Side-chain substitutions in a minibinder against a DUF6966 protein

The target is a DUF6966 domain-containing protein from Rhizobiaceae, possibly a single domain of it.

Target sequence: MTDARIGSQDPIKLHPEVARFAELLRRIEVQLATNDAADWAIMVGRCRFAVEKSDAWGLHGFLGMCGGMGTLNDVVLHRDGKMLTTENDQLHEMLEEAWRLGEKLQREEP

Starting binder sequence: MSFYEEIVRELRELARRMRGNLDVAERAEELERRVRSGEVTDPGLLLFRLHNLFERARRSPRAGDVPISEAEMRATMARVERRAREL

Computed backbone of the complex, before any changes:
């Protein structure tokens, strides 16, 4: 855990694209937390926290959670044994957008 | 030393150390040029991009590179971040 008291008192403003990436991660985190995927929400939250401090560790952490079996892309949200179609569609749309922006940030493209 | 001078110095050093990792070295050189030209000036973006290149370098070691420890990376990022706060 980075002590926010040590690093977060600073006036350093996030670049708009980094801030957008952090916001996408926050939205994904909330969707996971509110739909019984708390373990994934915690992992995404750690990445979001890092990105909010302009810490690229969070970028690489998120990208590493995506792609392949048993990853964030395979999550299916359920409630009372019933698949949550709308919530899953929203989650996967946000994941796709976050993946595209994250790859752009990692490659440092304009 | 100003924030921008320090960022340029760190990018040059990273490119020099990563001679076996052309992906990282070329990105570091390109970012240095953009900083020197004034094309990229946002301190938050520059901190993020420098850290990103350290992470890429550490995750993909290559023969010919001079390794960068986590402690060295953290010390560098803290120093450069401190300079950014002085702007």
């Amino acid at each position: 855990m980075t002590d926010a008291r040590i690093g977060s008192q600073d006036p350093i403003k996030l670049h708009p694209e980094v801030a957008r990436f952090a916001e996408l991660l926050r939205r994904i985190e909330v969707q996971l937390a509110t739909n019984d995927a708390a373990d994934w929400a915690i992992m995404v939250g750690r990445c979001r926290f890092a990105v909010e401090k302009s810490d690229a560790w969070g970028l690489h952490g998120f990208l590493g959670m995506c792609g392949g079996m048993g990853t964030l892309n395979d999550v299916v949200l359920h409630r009372d044994g019933k698949m949550l179609t709308t919530e899953n569609d929203q989650l996967h749309e946000m994941l796709e957008e976050a993946w595209r922006l994250g790859e752009k940030l990692q490659r440092e493209e304009p | 030393m100003s924030f921008y001078e320090e960022i340029v110095r760190e990018l040059r050093e990273l490119a020099r150390r990563m001679r076996g990792n052309l992906d990282v070295a070329e990105r570091a050189e390109e970012l240095e040029r953009r900083v020197r030209s004034g094309e990229v000036t946002d301190p938050g973006l520059l901190l993020f991009r420098l850290h990103n290149l350290f992470e890429r370098a550490r995750r993909s070691p290559r023969a010919g590179d001079v390794p960068i420890s986590e402690a060295e990376m953290r010390a560098t990022m803290a120093r450069v971040e401190r300079r950014a706060r002085e702007l």

Every structure and binding outcome here is a prediction, with no laboratory measurement behind it.

Q: Binder R56 hydrogen-bonds to the backbone of target Q106, and binder R59 rests against target H60. What does R56W/R59M do?

A: The pair is predicted to be very harmful, and the binder has no reliable placement. Losing two long, polar side chains may be responsible, but their effects cannot be separated. The starting design remains the parent sequence, the one each candidate is built on and compared with.

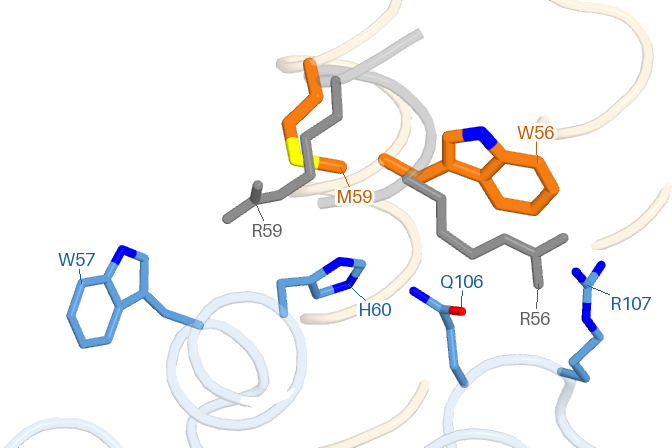
R56W/R59M near target W57, H60, Q106 and R107, with old side chains gray, new ones orange and target residues blue. Only one of the repeated predictions is pictured each time, with dashes for its possible hydrogen bonds; the text counts only contacts that most of the models share.

Q: Binder D42, in a loop, touches target H15, while binder F48 lies against target V18, S54, A56 and L59. How does D42N/F48T fare?

A: It comes out far behind in the prediction, with no dependable pose. Threonine probably cannot cover the largely nonpolar patch under the ring, although D42N may also contribute.

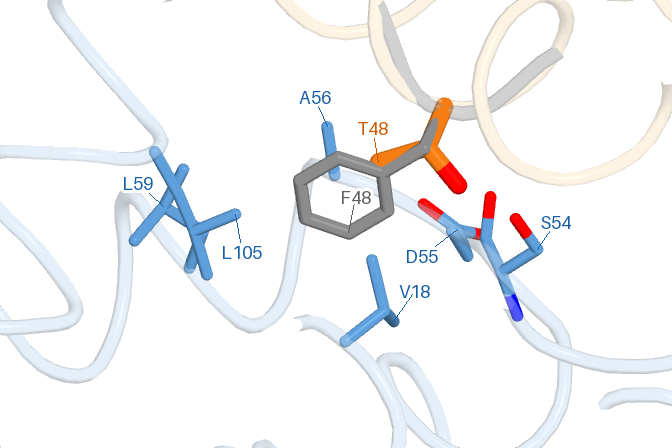
F48T laid onto the parent's pose, beside target V18, S54, A56 and L59.

Q: Binder H51 hydrogen-bonds to target D55 and touches A56. Binder N52 hydrogen-bonds to target H60, E108 and the Q106 backbone. What follows from H51Y/N52V?

A: Affinity is expected to fall sharply, and the binding geometry becomes uncertain. Valine cannot make the asparagine's side-chain hydrogen bonds, and tyrosine may be too large, so either could be at fault.

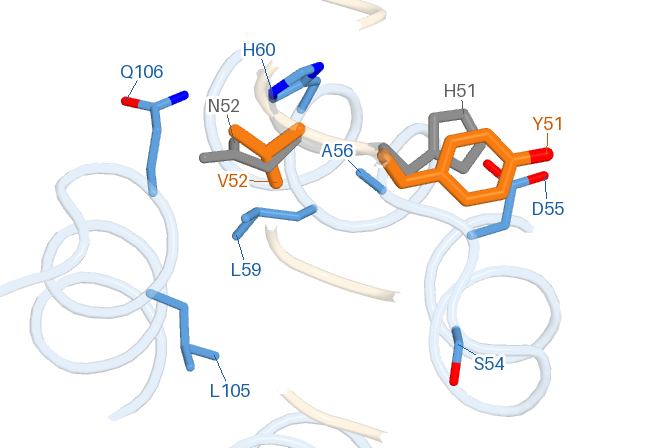
H51Y/N52V among target D55, A56, H60 and Q106.

Q: Binder G44 makes a backbone hydrogen bond to target S54, and binder R49 leans on target E108. What about G44E/R49K?

A: This candidate is predicted to be very harmful and finds no convincing position. Lysine keeps the positive charge, so crowding where glycine allowed a close approach is a plausible, though unisolated, cause.

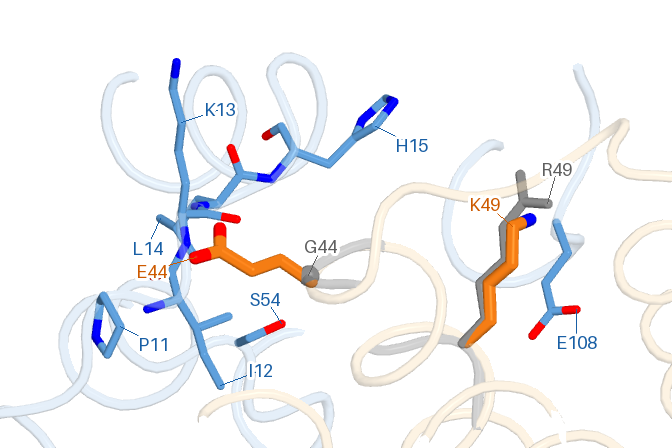
G44E/R49K laid onto the parent's pose, near target H15, S54 and E108.

Q: Binder L53 touches target E108. What happens with L53F?

A: It is expected to enhance affinity greatly, and the candidate becomes the parent sequence. F53 itself has no lasting target contact. Binder R34 gains a hydrogen bond to the target E108 backbone and binder L47 reaches target S54, while binder N52 rests less closely on target Q106. The benefit may be indirect, as the contacts do not clearly explain it.

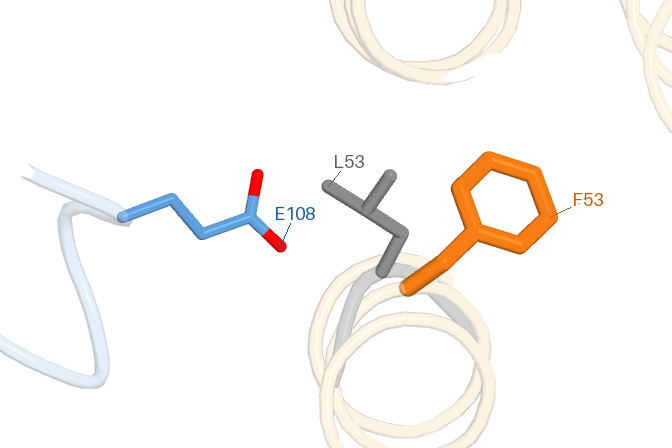
L53F beside target E108.

Q: Binder R49 lies against target E108, and binder E55 against target W57 and H60. How does R49D/E55H compare?

A: The prediction puts it far behind, without a trustworthy pose. Aspartate may be repelled by the target's acidic E108 and E109, but E55H could matter too.

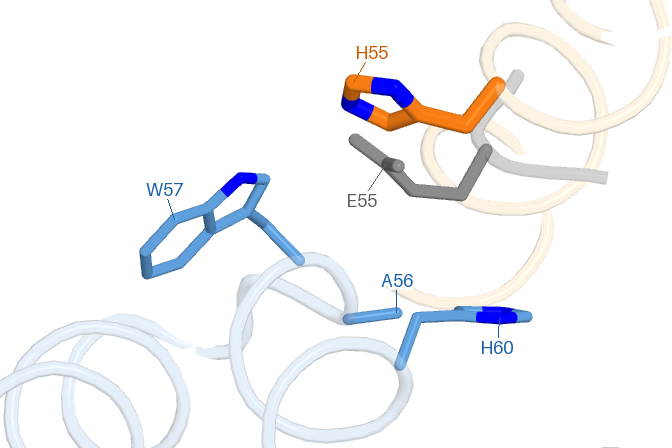
E55H laid onto the parent's pose, near target A56, W57 and H60.

Q: Binder F48 now covers target V18, S54, D55, A56 and L59. What is the effect of F48I?

A: This single substitution is predicted to be very harmful, leaving the binder's placement unresolved. Isoleucine is also hydrophobic, so the patch seems to need the reach and flat face of the ring.

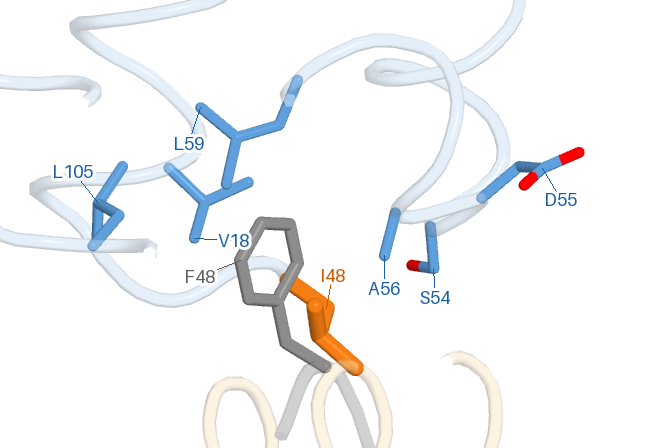
F48I beside target V18, S54, D55, A56 and L59.

Q: Binder E55 contacts target W57 and H60, and binder R56 hydrogen-bonds to the target Q106 backbone. Where does E55I/R56L land?

A: It comes out far behind in the prediction. I55 touches target A56, W57 and H60, and L56 also meets H60, but the bonds from binder R56 and R34 to the target backbone disappear. New nonpolar contact apparently does not compensate, though neither substitution is tested alone.

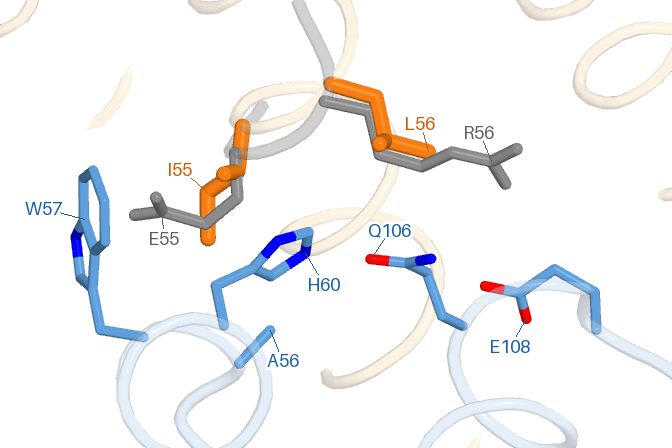
E55I/R56L near target A56, W57, H60 and Q106.

Q: Binder L47 sits against target I12 and S54. What does L47N bring?

A: A large reduction in affinity is expected. N47 only grazes those residues, and the hydrogen bonds from binder G44 to target S54 and binder H51 to target D55 are lost. A polar amide is probably a poor partner for the hydrocarbon side chain of I12.

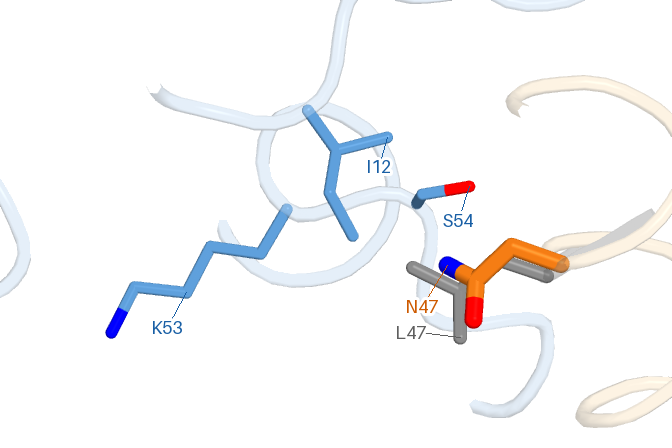
L47N beside target I12 and S54.

Q: Binder L45 rests on target H15. How does L45F perform?

A: It is predicted to be very harmful, and no reliable arrangement of the complex emerges. A rigid ring may not fit the space that leucine occupies.

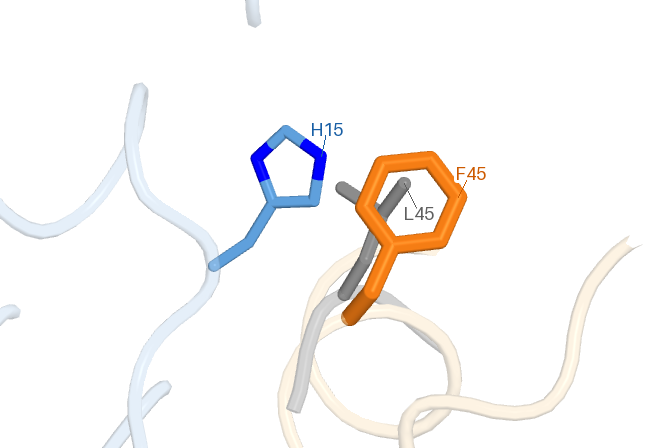
L45F beside target H15.

Q: Binder H51 hydrogen-bonds to target D55 and touches A56. Binder R85 hydrogen-bonds to the target D10 backbone and touches I12. What comes of H51S/R85Y?

A: The pair is predicted to be helpful and joins F53 in the parent sequence. S51 still touches target D55 and A56 and bonds to the A56 backbone, while Y85 spreads across target R5, Q9 and I12. Binder R74 gains a salt bridge to target D55, and binder R27 and F48 bond to the backbones of target R107 and S54, respectively. A few contacts go, including those of binder R34 and R49 with target E108. Serine may allow a closer fit and tyrosine may offer a broader surface, but neither can take the credit alone.

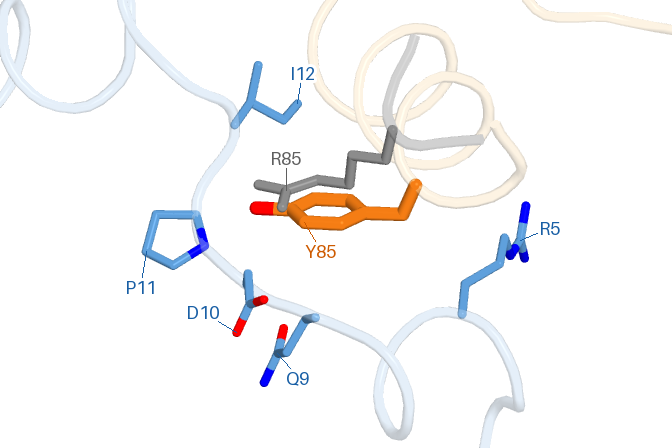
R85Y near target R5, Q9, D10 and I12.

Q: In this parent sequence, binder L47 touches only target I12. What does L47N do here?

A: The candidate falls far behind in the prediction. N47 hydrogen-bonds to the target S54 backbone in place of the I12 contact, and binder R27 loses its bond to target R107. The new bond seems a poor trade for leucine's nonpolar surface.

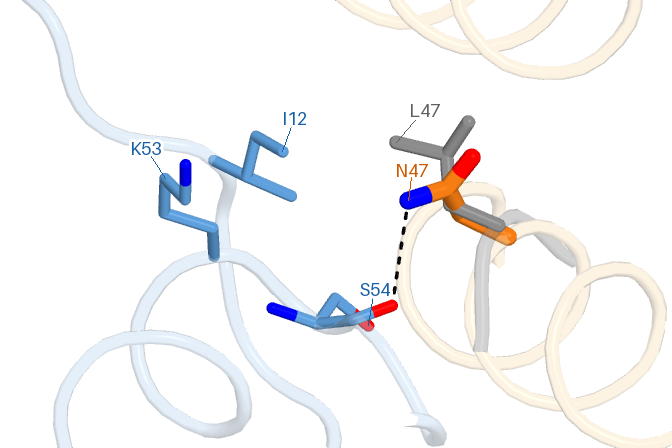
L47N near target I12 and S54.

Q: Binder N52 touches target A56 and hydrogen-bonds to H60 and the Q106 backbone. How does N52D fare?

A: It is expected to reduce affinity greatly. D52 keeps the bond to target H60, loses the one to Q106 and sits close to the like charge of E108. The salt bridge from binder R74 to target D55 also goes. Aspartate has nearly the same shape, so its charge and lack of a side-chain hydrogen-bond donor are the likely causes.

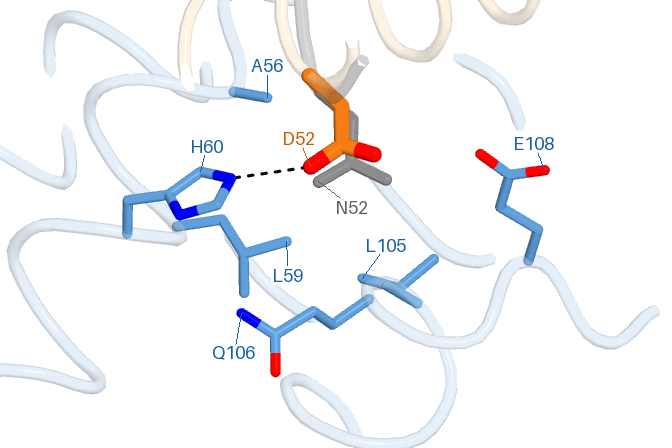
N52D among target A56, H60, Q106 and E108.

Q: Binder L47 contacts target I12, and binder Y85 contacts target R5, Q9 and I12. What is the result of L47N/Y85R?

A: Together they are predicted to be very harmful. N47 still meets target I12, while R85 touches Q9 and bonds to the D10 backbone but misses R5 and I12. Binder R27 and R74 lose their target bonds. Since L47N is costly alone, this says little about tyrosine's own worth.

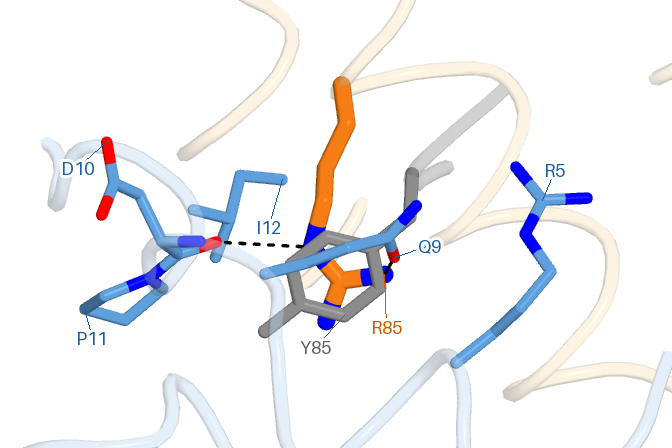
Y85R near target R5, Q9, D10 and I12.

Q: Binder L31, on the second helix, brushes target E109, and binder L47 lies on target I12. What about L31I/L47N?

A: The prediction places this candidate far behind. I31 has no consistent target contact, N47 only skims target I12 and S54, and binder R27 and F48 lose their bonds to the target backbone. L47N could account for the decline, leaving the effect of L31I unknown.

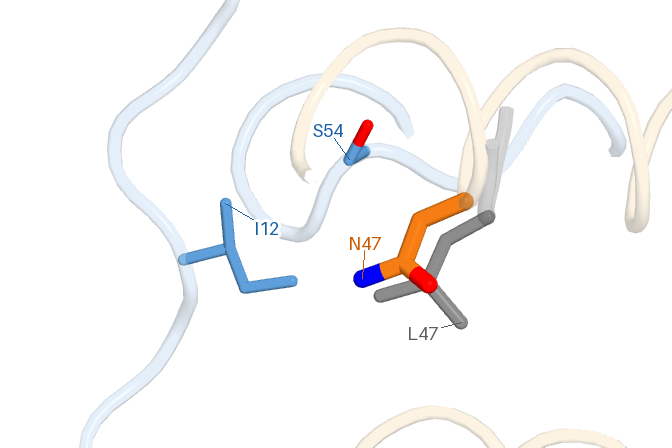
L47N next to target I12 and S54.

Q: Binder F53 makes no lasting target contact. What happens when F53L restores leucine?

A: It is predicted to be harmless, about level with the parent sequence, which is retained. L53 touches target E108, and binder R49 engages target E108 and E109, while the backbone bonds from binder G44 and F48 to target S54 are lost. These shifts may offset each other, and phenylalanine's earlier advantage seems to depend on the surrounding sequence.

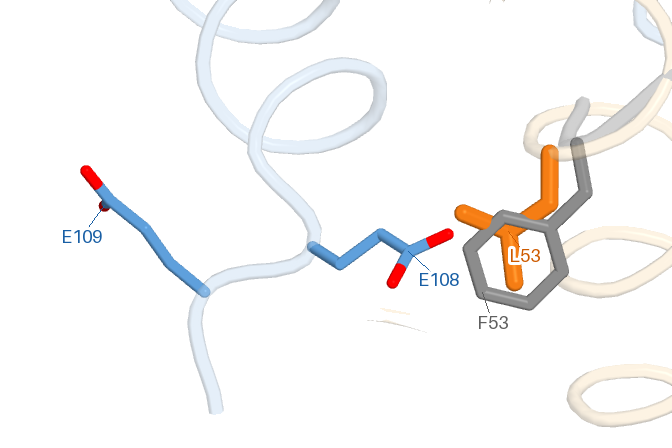
F53L beside target E108 and E109.

The best design carries H51S/L53F/R85Y. It comes out far ahead of the start in the prediction, with a confidently modelled interface.

Final binder sequence: MSFYEEIVRELRELARRMRGNLDVAERAEELERRVRSGEVTDPGLLLFRLSNFFERARRSPRAGDVPISEAEMRATMARVERRAYEL

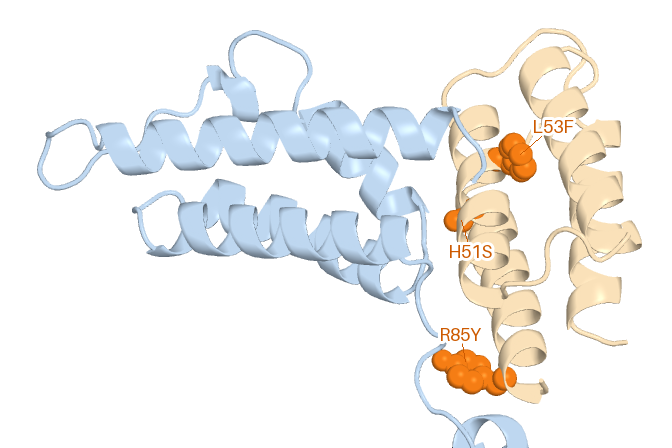
The final complex, with the target pale blue, the binder pale orange and side chains that differ from the start as orange spheres.

The predictions favor an interface centered on the binder's third helix, with closely fitted nonpolar side chains: L45 on target H15, L47 on target I12, and the F48 ring over target V18, A56 and L59. Binder position 52 is best served by a neutral amide that can bond to target H60 and the Q106 backbone. Serine at 51 and tyrosine at 85 are favored as a pair, alongside binder arginines facing target D55 and E109. With that pair present, position 53 accepts phenylalanine or leucine.

The predictions argue against a ring at binder position 45, asparagine at 47, isoleucine at 48 and a negative charge at 52. Keeping binder D42, G44, R49, E55, R56 and R59 is the cautious choice, although the evidence for each comes only from paired substitutions.